User: The target is UPF0235 protein NMYAN_140022, from Pseudomonadota.

Target sequence: MSWYRIDQNDNLILTLYIQPGARHTEPAGLHGNALKIRLSASPIEGRANKALLKFLAERFQVPLCQVSIKQGEHSRRKIVEILHPAVAPQALLAERSS

Starting antibody Fv, numbered sequentially along each chain: VH: QVQLVQSGAEVKKPGASVKVSCKASGYTFTHRALEWVRQAPRQGLEWMGEIVPGYGKERLNQKFKDRVTMTRDTSTSTVYMELSSLRSEDTAVYYCARLNLRLGHRYWGQGTLVTVSS VL: DIVMTQTPLSLSVTPGQPASISCRSSQSLLYEGYPKFLYWYLHKPGQPPQLLIYEYSNRVSGVPDRFSGSGSGTDFTLKISRVEAEDVGVYYCMQRTALSITFGGGTKVEIK

The two are predicted to dock like this:
Amino acid sequence: MSWYRIDQNDNLILTLYIQPGARHTEPAGLHGNALKIRLSASPIEGRANKALLKFLAERFQVPLCQVSIKQGEHSRRKIVEILHPAVAPQALLAERSS
Amino acid sequence: QVQLVQSGAEVKKPGASVKVSCKASGYTFTHRALEWVRQAPRQGLEWMGEIVPGYGKERLNQKFKDRVTMTRDTSTSTVYMELSSLRSEDTAVYYCARLNLRLGHRYWGQGTLVTVSS
Amino acid sequence: DIVMTQTPLSLSVTPGQPASISCRSSQSLLYEGYPKFLYWYLHKPGQPPQLLIYEYSNRVSGVPDRFSGSGSGTDFTLKISRVEAEDVGVYYCMQRTALSITFGGGTKVEIK
């Protein structure tokens, strides 16, 4: 089971496990079928979600409005949708390049 | 219908810059990446980079990062690629293409020949 | 960057005969058991490149079924079962598995 799926509309669907309160935002391997992301943000739910969406928008080079949490808004395990990214999901595994 | 229409051929001297345009129609311009790919004589296709117009920041092949700037004008649905400090090996046909995550490059501009000669 | 190596550099083919083009990647392109981000393009003289194959083996709508793709994690093949005059051009494999997109060096197909 993969931590990502590409749907028939060219949207990227990510299964993530979020660990807030880290020093640096970075992927941290698999947690079951989810990709674990350590998140440099307060564990306060709203702040963590905003930081996650911003991180993904930057990594996939898409406007923030194209990134949304579809499931798990109040949970560490989240389903996130990214609309029409050109960058493949491997971008989360690569070193940061801007 | 998706269409990408590029600016015309250019002749430049070494050391100059060239700016190629790509006007898009038939889809939501701001939401999809436009890529630049070139084909030099006796060489294959080479990816130069991309821009998602709604995001506005280019993502470049490392080879070109110091010489290429990609910009867009959302009011005209046009992307620009500027290559500076031209050398003779930059003589190529430059293509814009729309990239889809799953399907790759289905839609291409007609190409713009840039000739760099002394 | 993932290096894509194509062989041969050129083919001269009698009309109606098969052609086979090889592409080898410097790293595995497998994700979830298959090479999801491996593509084949044809660049005909005087035209932009055109996509033939996506997901290593799936033909784009309108591409004749004489074209077929196959492969594994690092070794990929494009076959043309019976080469026709309209198939002349340079064929490229492409990967977007890594952050940087890379193409193979190209294989020129000619009719002899």

Reply: The structures and binding changes described here are all predictions, not measurements.

User: What does VH Y55N do?

Reply: VH Y55 hydrogen-bonds to target Q61 and rests against Q61 and V62. The replacement is predicted to weaken binding. No reliable structure emerges, but asparagine probably cannot cover the surface that the ring does.

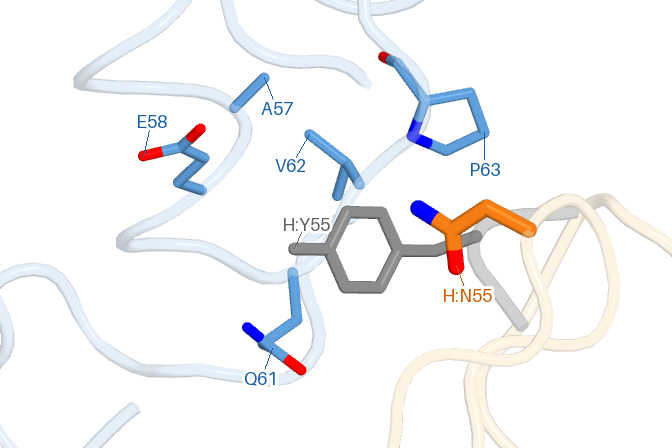
VH Y55N overlaid on the earlier pose near target Q61 and V62, with the old side chain gray, the new one orange and target residues blue. In every panel, a dashed line is a polar contact in that particular model; the text goes by what most predictions agree on, which may be fewer bonds.

User: What about VH L101R with VL T97L?

Reply: VH L101 nestles against target I6, P85 and A88, while VL T97 grazes target Q90. Predicted affinity falls. The new geometry is uncertain; a charge may suit that nonpolar patch poorly, though either replacement could be responsible.

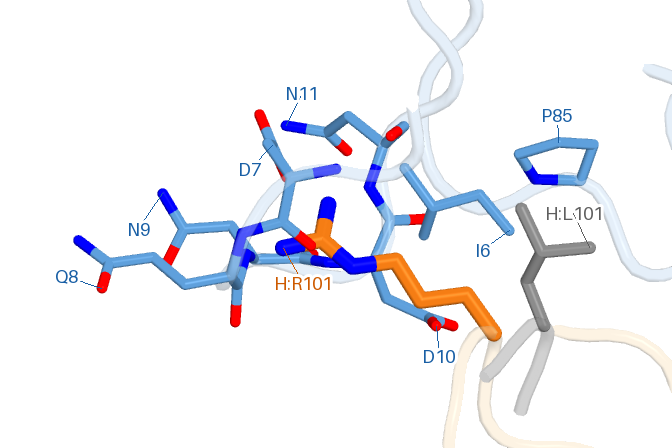
VH L101R overlaid on the earlier pose near target I6, D10 and P85.

User: And VH K57Q with VL E32Y?

Reply: VH K57 just reaches target Q61, and VL E32 hydrogen-bonds to target S2. This candidate is predicted to impair binding severely. Without a dependable model of the complex, the cause stays open.

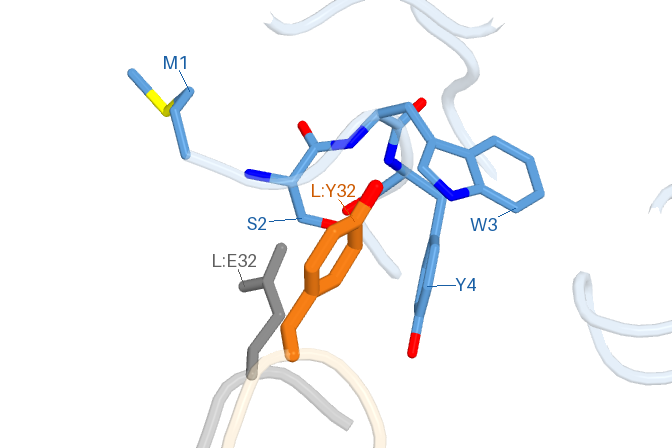
VL E32Y overlaid on the earlier pose near target S2, W3 and Y4.

User: How does VL Y31L fare?

Reply: VL Y31 lies against target Q90. The replacement is predicted to boost binding, making this the running best. Leucine touches both Q90 and Y4 of the target, and VH R102 now meets target I6, although VL E32 loses its bond to target S2. The smaller side chain may let the loops settle closer.

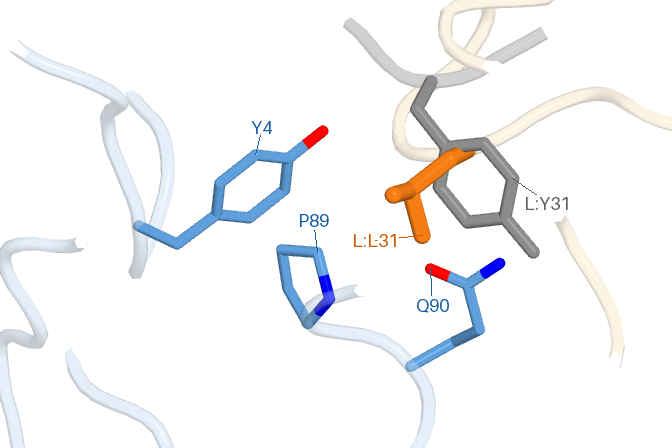
VL Y31L beside target Y4, P89 and Q90.

User: From there, what do VL E32W and VL K36L do?

Reply: VL E32 now touches target S2 and hydrogen-bonds to target W3, while VL K36 leans on target Y4. The pair is predicted to diminish binding. Tryptophan makes a backbone hydrogen bond to target W3 and reaches target G29, L35 and L93, but both VL L36 and VL L31 lose target Y4. Uncovering that ring may outweigh the gains.

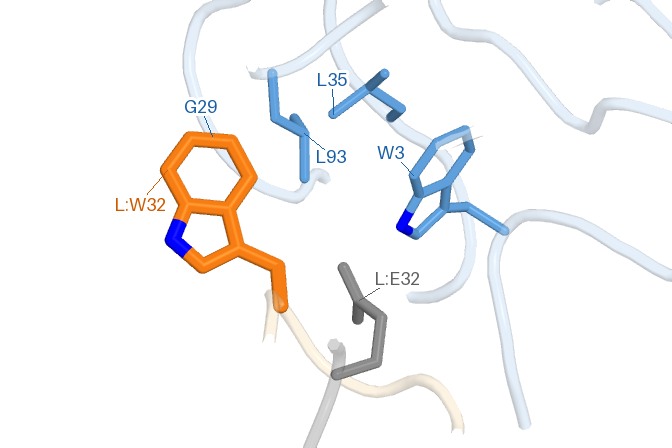
VL E32W near target W3, G29, L35 and L93, with the old binder overlaid on the new pose.

User: What happens with VH L99F and VL L99T?

Reply: VH L99 contacts target A86, and VL L99 contacts target A91. Predicted affinity rises, so both replacements join the running best. Phenylalanine stays on target A86, while threonine has no stable partner. VH L101 gains target A86, VH N100 meets target D10 and VH R32 hydrogen-bonds to target H84, though backbone bonds involving target D10 and I6 disappear. Fuller packing around A86 may help, but neither replacement is tested alone.

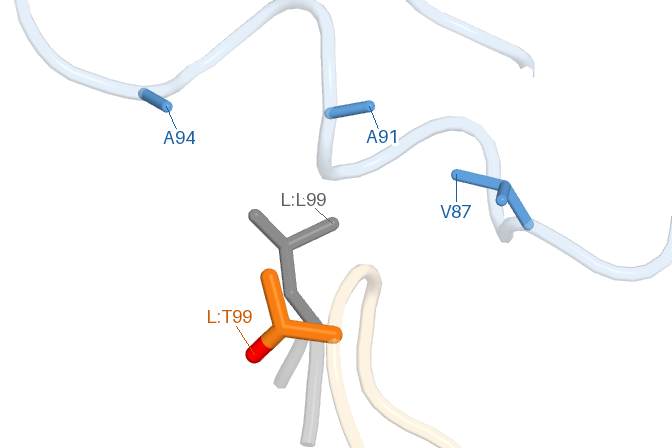
VL L99T beside target V87, A91 and A94.

User: What about VH R32Y with VH Y55N?

Reply: VH R32 forms a salt bridge with target D10 and hydrogen-bonds to target H84; VH Y55 covers target Q61 and V62. This candidate is predicted to weaken binding greatly. The new tyrosine keeps the H84 bond but loses the salt bridge, and asparagine only skims its patch. Both losses plausibly contribute.

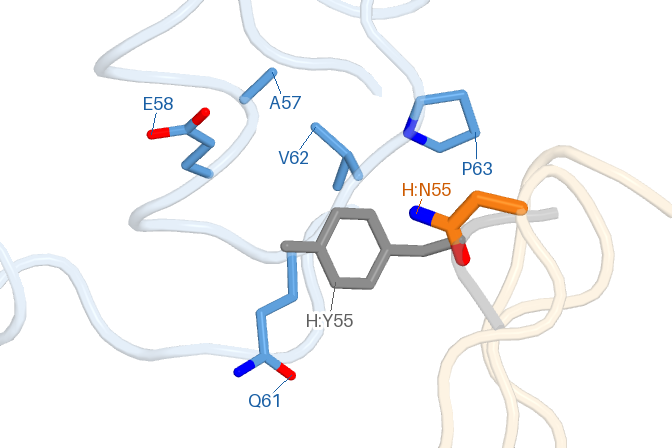
VH Y55N beside target Q61, V62 and P63.

User: And VH G54N with VH F99Q?

Reply: VH G54 brushes target P63, and VH F99 sits on target A86. Predicted affinity falls steeply. Asparagine adds little contact, while glutamine meets target V87 and bonds to the backbone of target A88. The binder shifts, and VH H31 loses target Q66. Removing either the ring or glycine's flexibility could unsettle the fit.

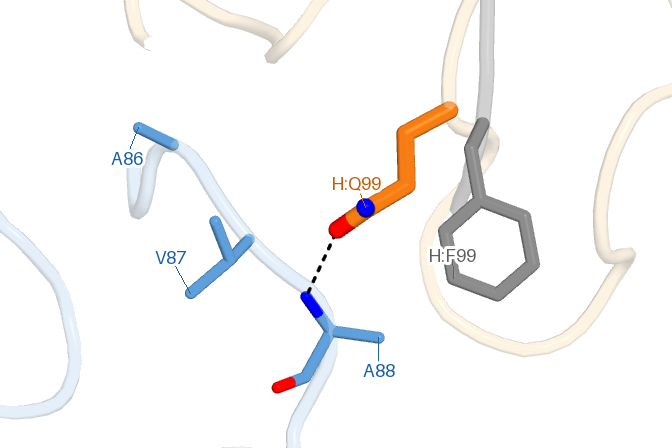
VH F99Q near target A86, V87 and A88, with the old binder overlaid on the new pose.

User: How does VH Y55N do alongside VL T97W?

Reply: VH Y55 lies over target Q61 and V62, and VL T97 lightly touches target A88. The pair is predicted to diminish binding sharply. Tryptophan reaches target Q90, but asparagine merely grazes target P63, and VH L101 loses target P85, A86 and V87. The lost packing probably outweighs the gain.

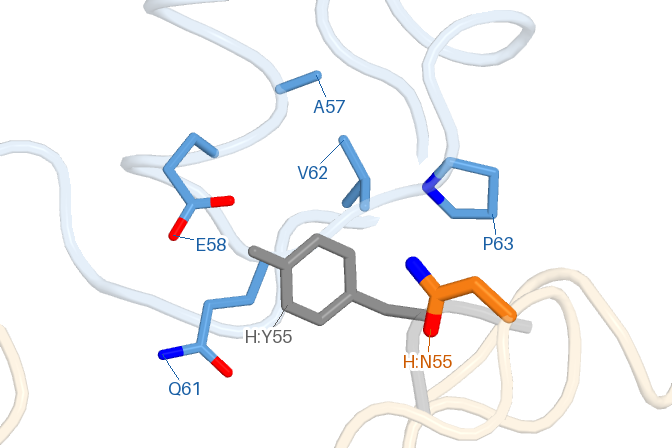
VH Y55N near target Q61, V62 and P63.

User: What do VH L101V and VL P35Q do?

Reply: VH L101 spans target I6 and P85 through A88, whereas VL P35 has no lasting target contact. They are predicted to impair binding greatly. Valine retains only target P85 and A86, glutamine finds no partner, and VL L31 loses target Y4 and Q90. Valine seems too short, though removing proline may also reshape the VL loop.

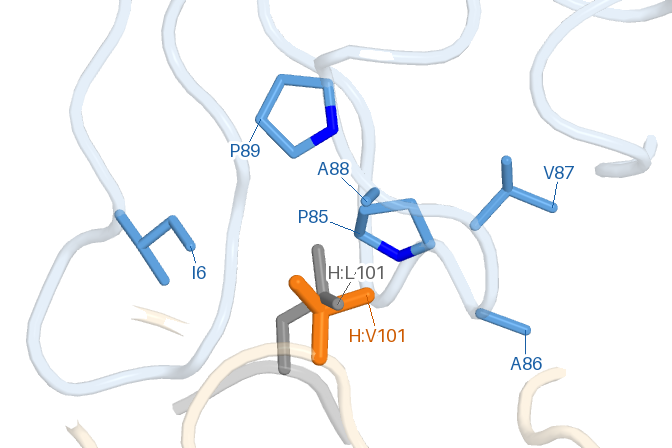
VH L101V beside target I6 and P85 through P89.

User: And VH L101W alone?

Reply: The leucine links target I6 with the P85 to A88 stretch. With tryptophan, predicted affinity falls a long way. Its placement is unresolved, but the ring may be too bulky, suggesting that shape matters here as well as hydrophobicity.

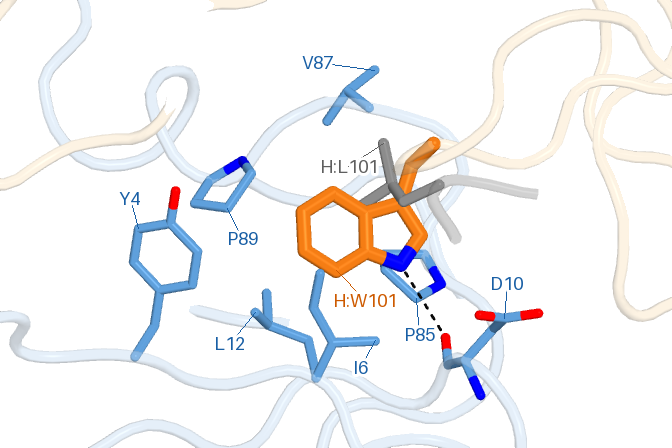
VH L101W near target I6, P85 and V87.

User: What about VH A33I with VH G54N?

Reply: VH A33 and VH G54 make glancing contact with target A86 and P63, respectively. This candidate is predicted to weaken binding severely. No trustworthy pose results, so crowding at these small residues is only a possibility.

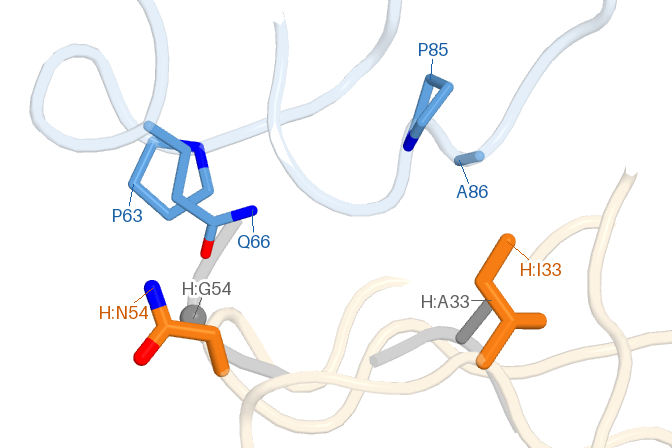
VH G54N and VH A33I near target P63, Q66, P85 and A86.

User: How does VH E50W fare?

Reply: VH E50 only just meets target A86. The replacement is predicted to diminish binding. Tryptophan hydrogen-bonds to target Q61 and covers target A86 and V87, but VH R59 loses its Q61 bond, VH F99 loses A86 and VH L101 loses target P85. It appears to displace useful neighbours.

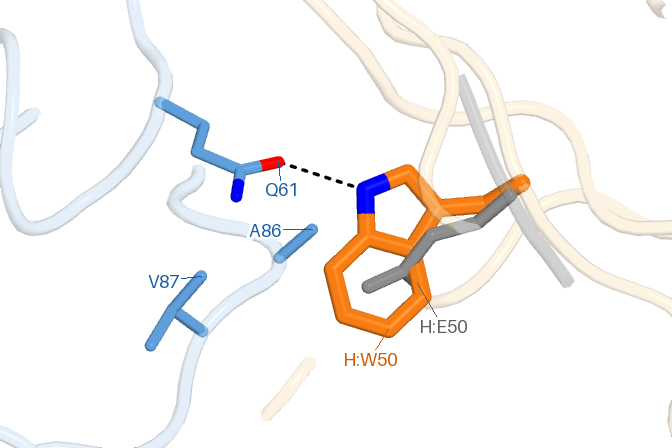
VH E50W beside target Q61, A86 and V87.

User: What happens with VH R59E and VL Y34T?

Reply: VH R59 hydrogen-bonds to target Q61, while VL Y34 has no persistent target contact. The pair is predicted to strengthen binding and joins the running best. Glutamate keeps the Q61 bond, and threonine stays unengaged. VL R96 and VL T97 gain packing against target A86 and Q90, respectively, and VL A98 pairs backbones with target A88, though VL F37 loses Q90. Better seating of that VL loop may explain the gain, which cannot be assigned to either replacement.

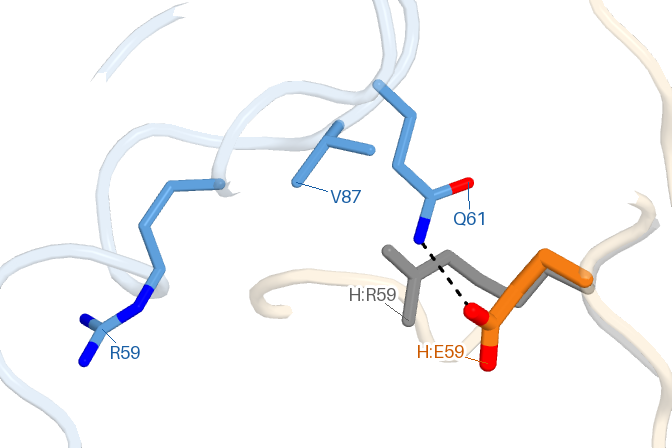
VH R59E beside the target's R59, Q61 and V87.

User: And VH E59D with VH R102W?

Reply: VH E59 bonds to target Q61. VH R102 touches target I6 and Q8, bonds to the Q8 backbone and forms a salt bridge with target D10. Predicted affinity falls sharply. The new arrangement is uncertain, but tryptophan cannot keep the salt bridge, and aspartate may fall short of Q61.

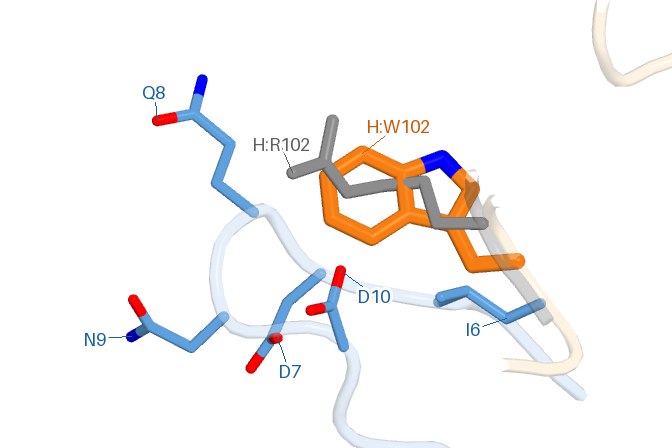
VH R102W overlaid on the earlier pose near target I6, Q8 and D10.

User: Which candidate is best overall?

Reply: The one carrying VH R59E and L99F with VL Y31L, Y34T and L99T. Together these are predicted to improve binding greatly over the start.

Its sequence: VH: QVQLVQSGAEVKKPGASVKVSCKASGYTFTHRALEWVRQAPRQGLEWMGEIVPGYGKEELNQKFKDRVTMTRDTSTSTVYMELSSLRSEDTAVYYCARFNLRLGHRYWGQGTLVTVSS VL: DIVMTQTPLSLSVTPGQPASISCRSSQSLLLEGTPKFLYWYLHKPGQPPQLLIYEYSNRVSGVPDRFSGSGSGTDFTLKISRVEAEDVGVYYCMQRTATSITFGGGTKVEIK

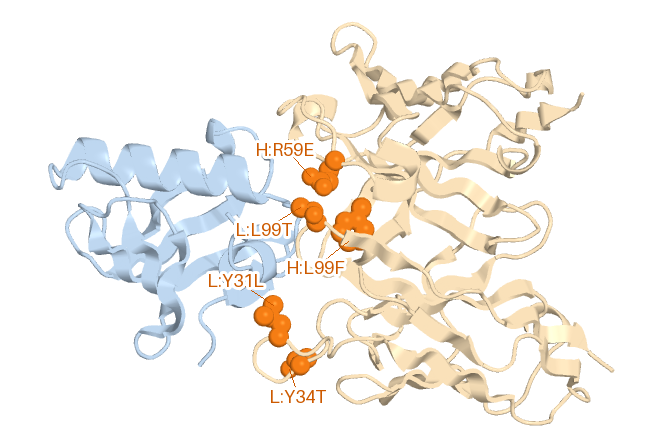
The whole final complex, with the target pale blue, the binder pale orange and side chains that differ from the start as orange spheres.

User: What does this target want from a binder?

Reply: The predictions favor well-fitted nonpolar packing on target I6 and P85 through P89, from leucine at VH 101 and phenylalanines at VH 99 and VL 37. On either side, they favor leucine at VL 31 against target Y4 and Q90, and tyrosine at VH 55 over target Q61 and V62.

The favored polar contacts are arginines at VH 32 and 102 facing target D10, and glutamates at VH 59 and VL 32 bonding to target Q61 and W3, respectively, although the evidence for these comes from paired replacements.

The predictions argue against asparagine at VH 55, a shorter, bulkier or charged residue at VH 101, and tryptophan at VH 50. More tentatively, they favor keeping VH 33 and 54 small. A large ring's new contacts seem a poor trade when neighbouring residues lose theirs.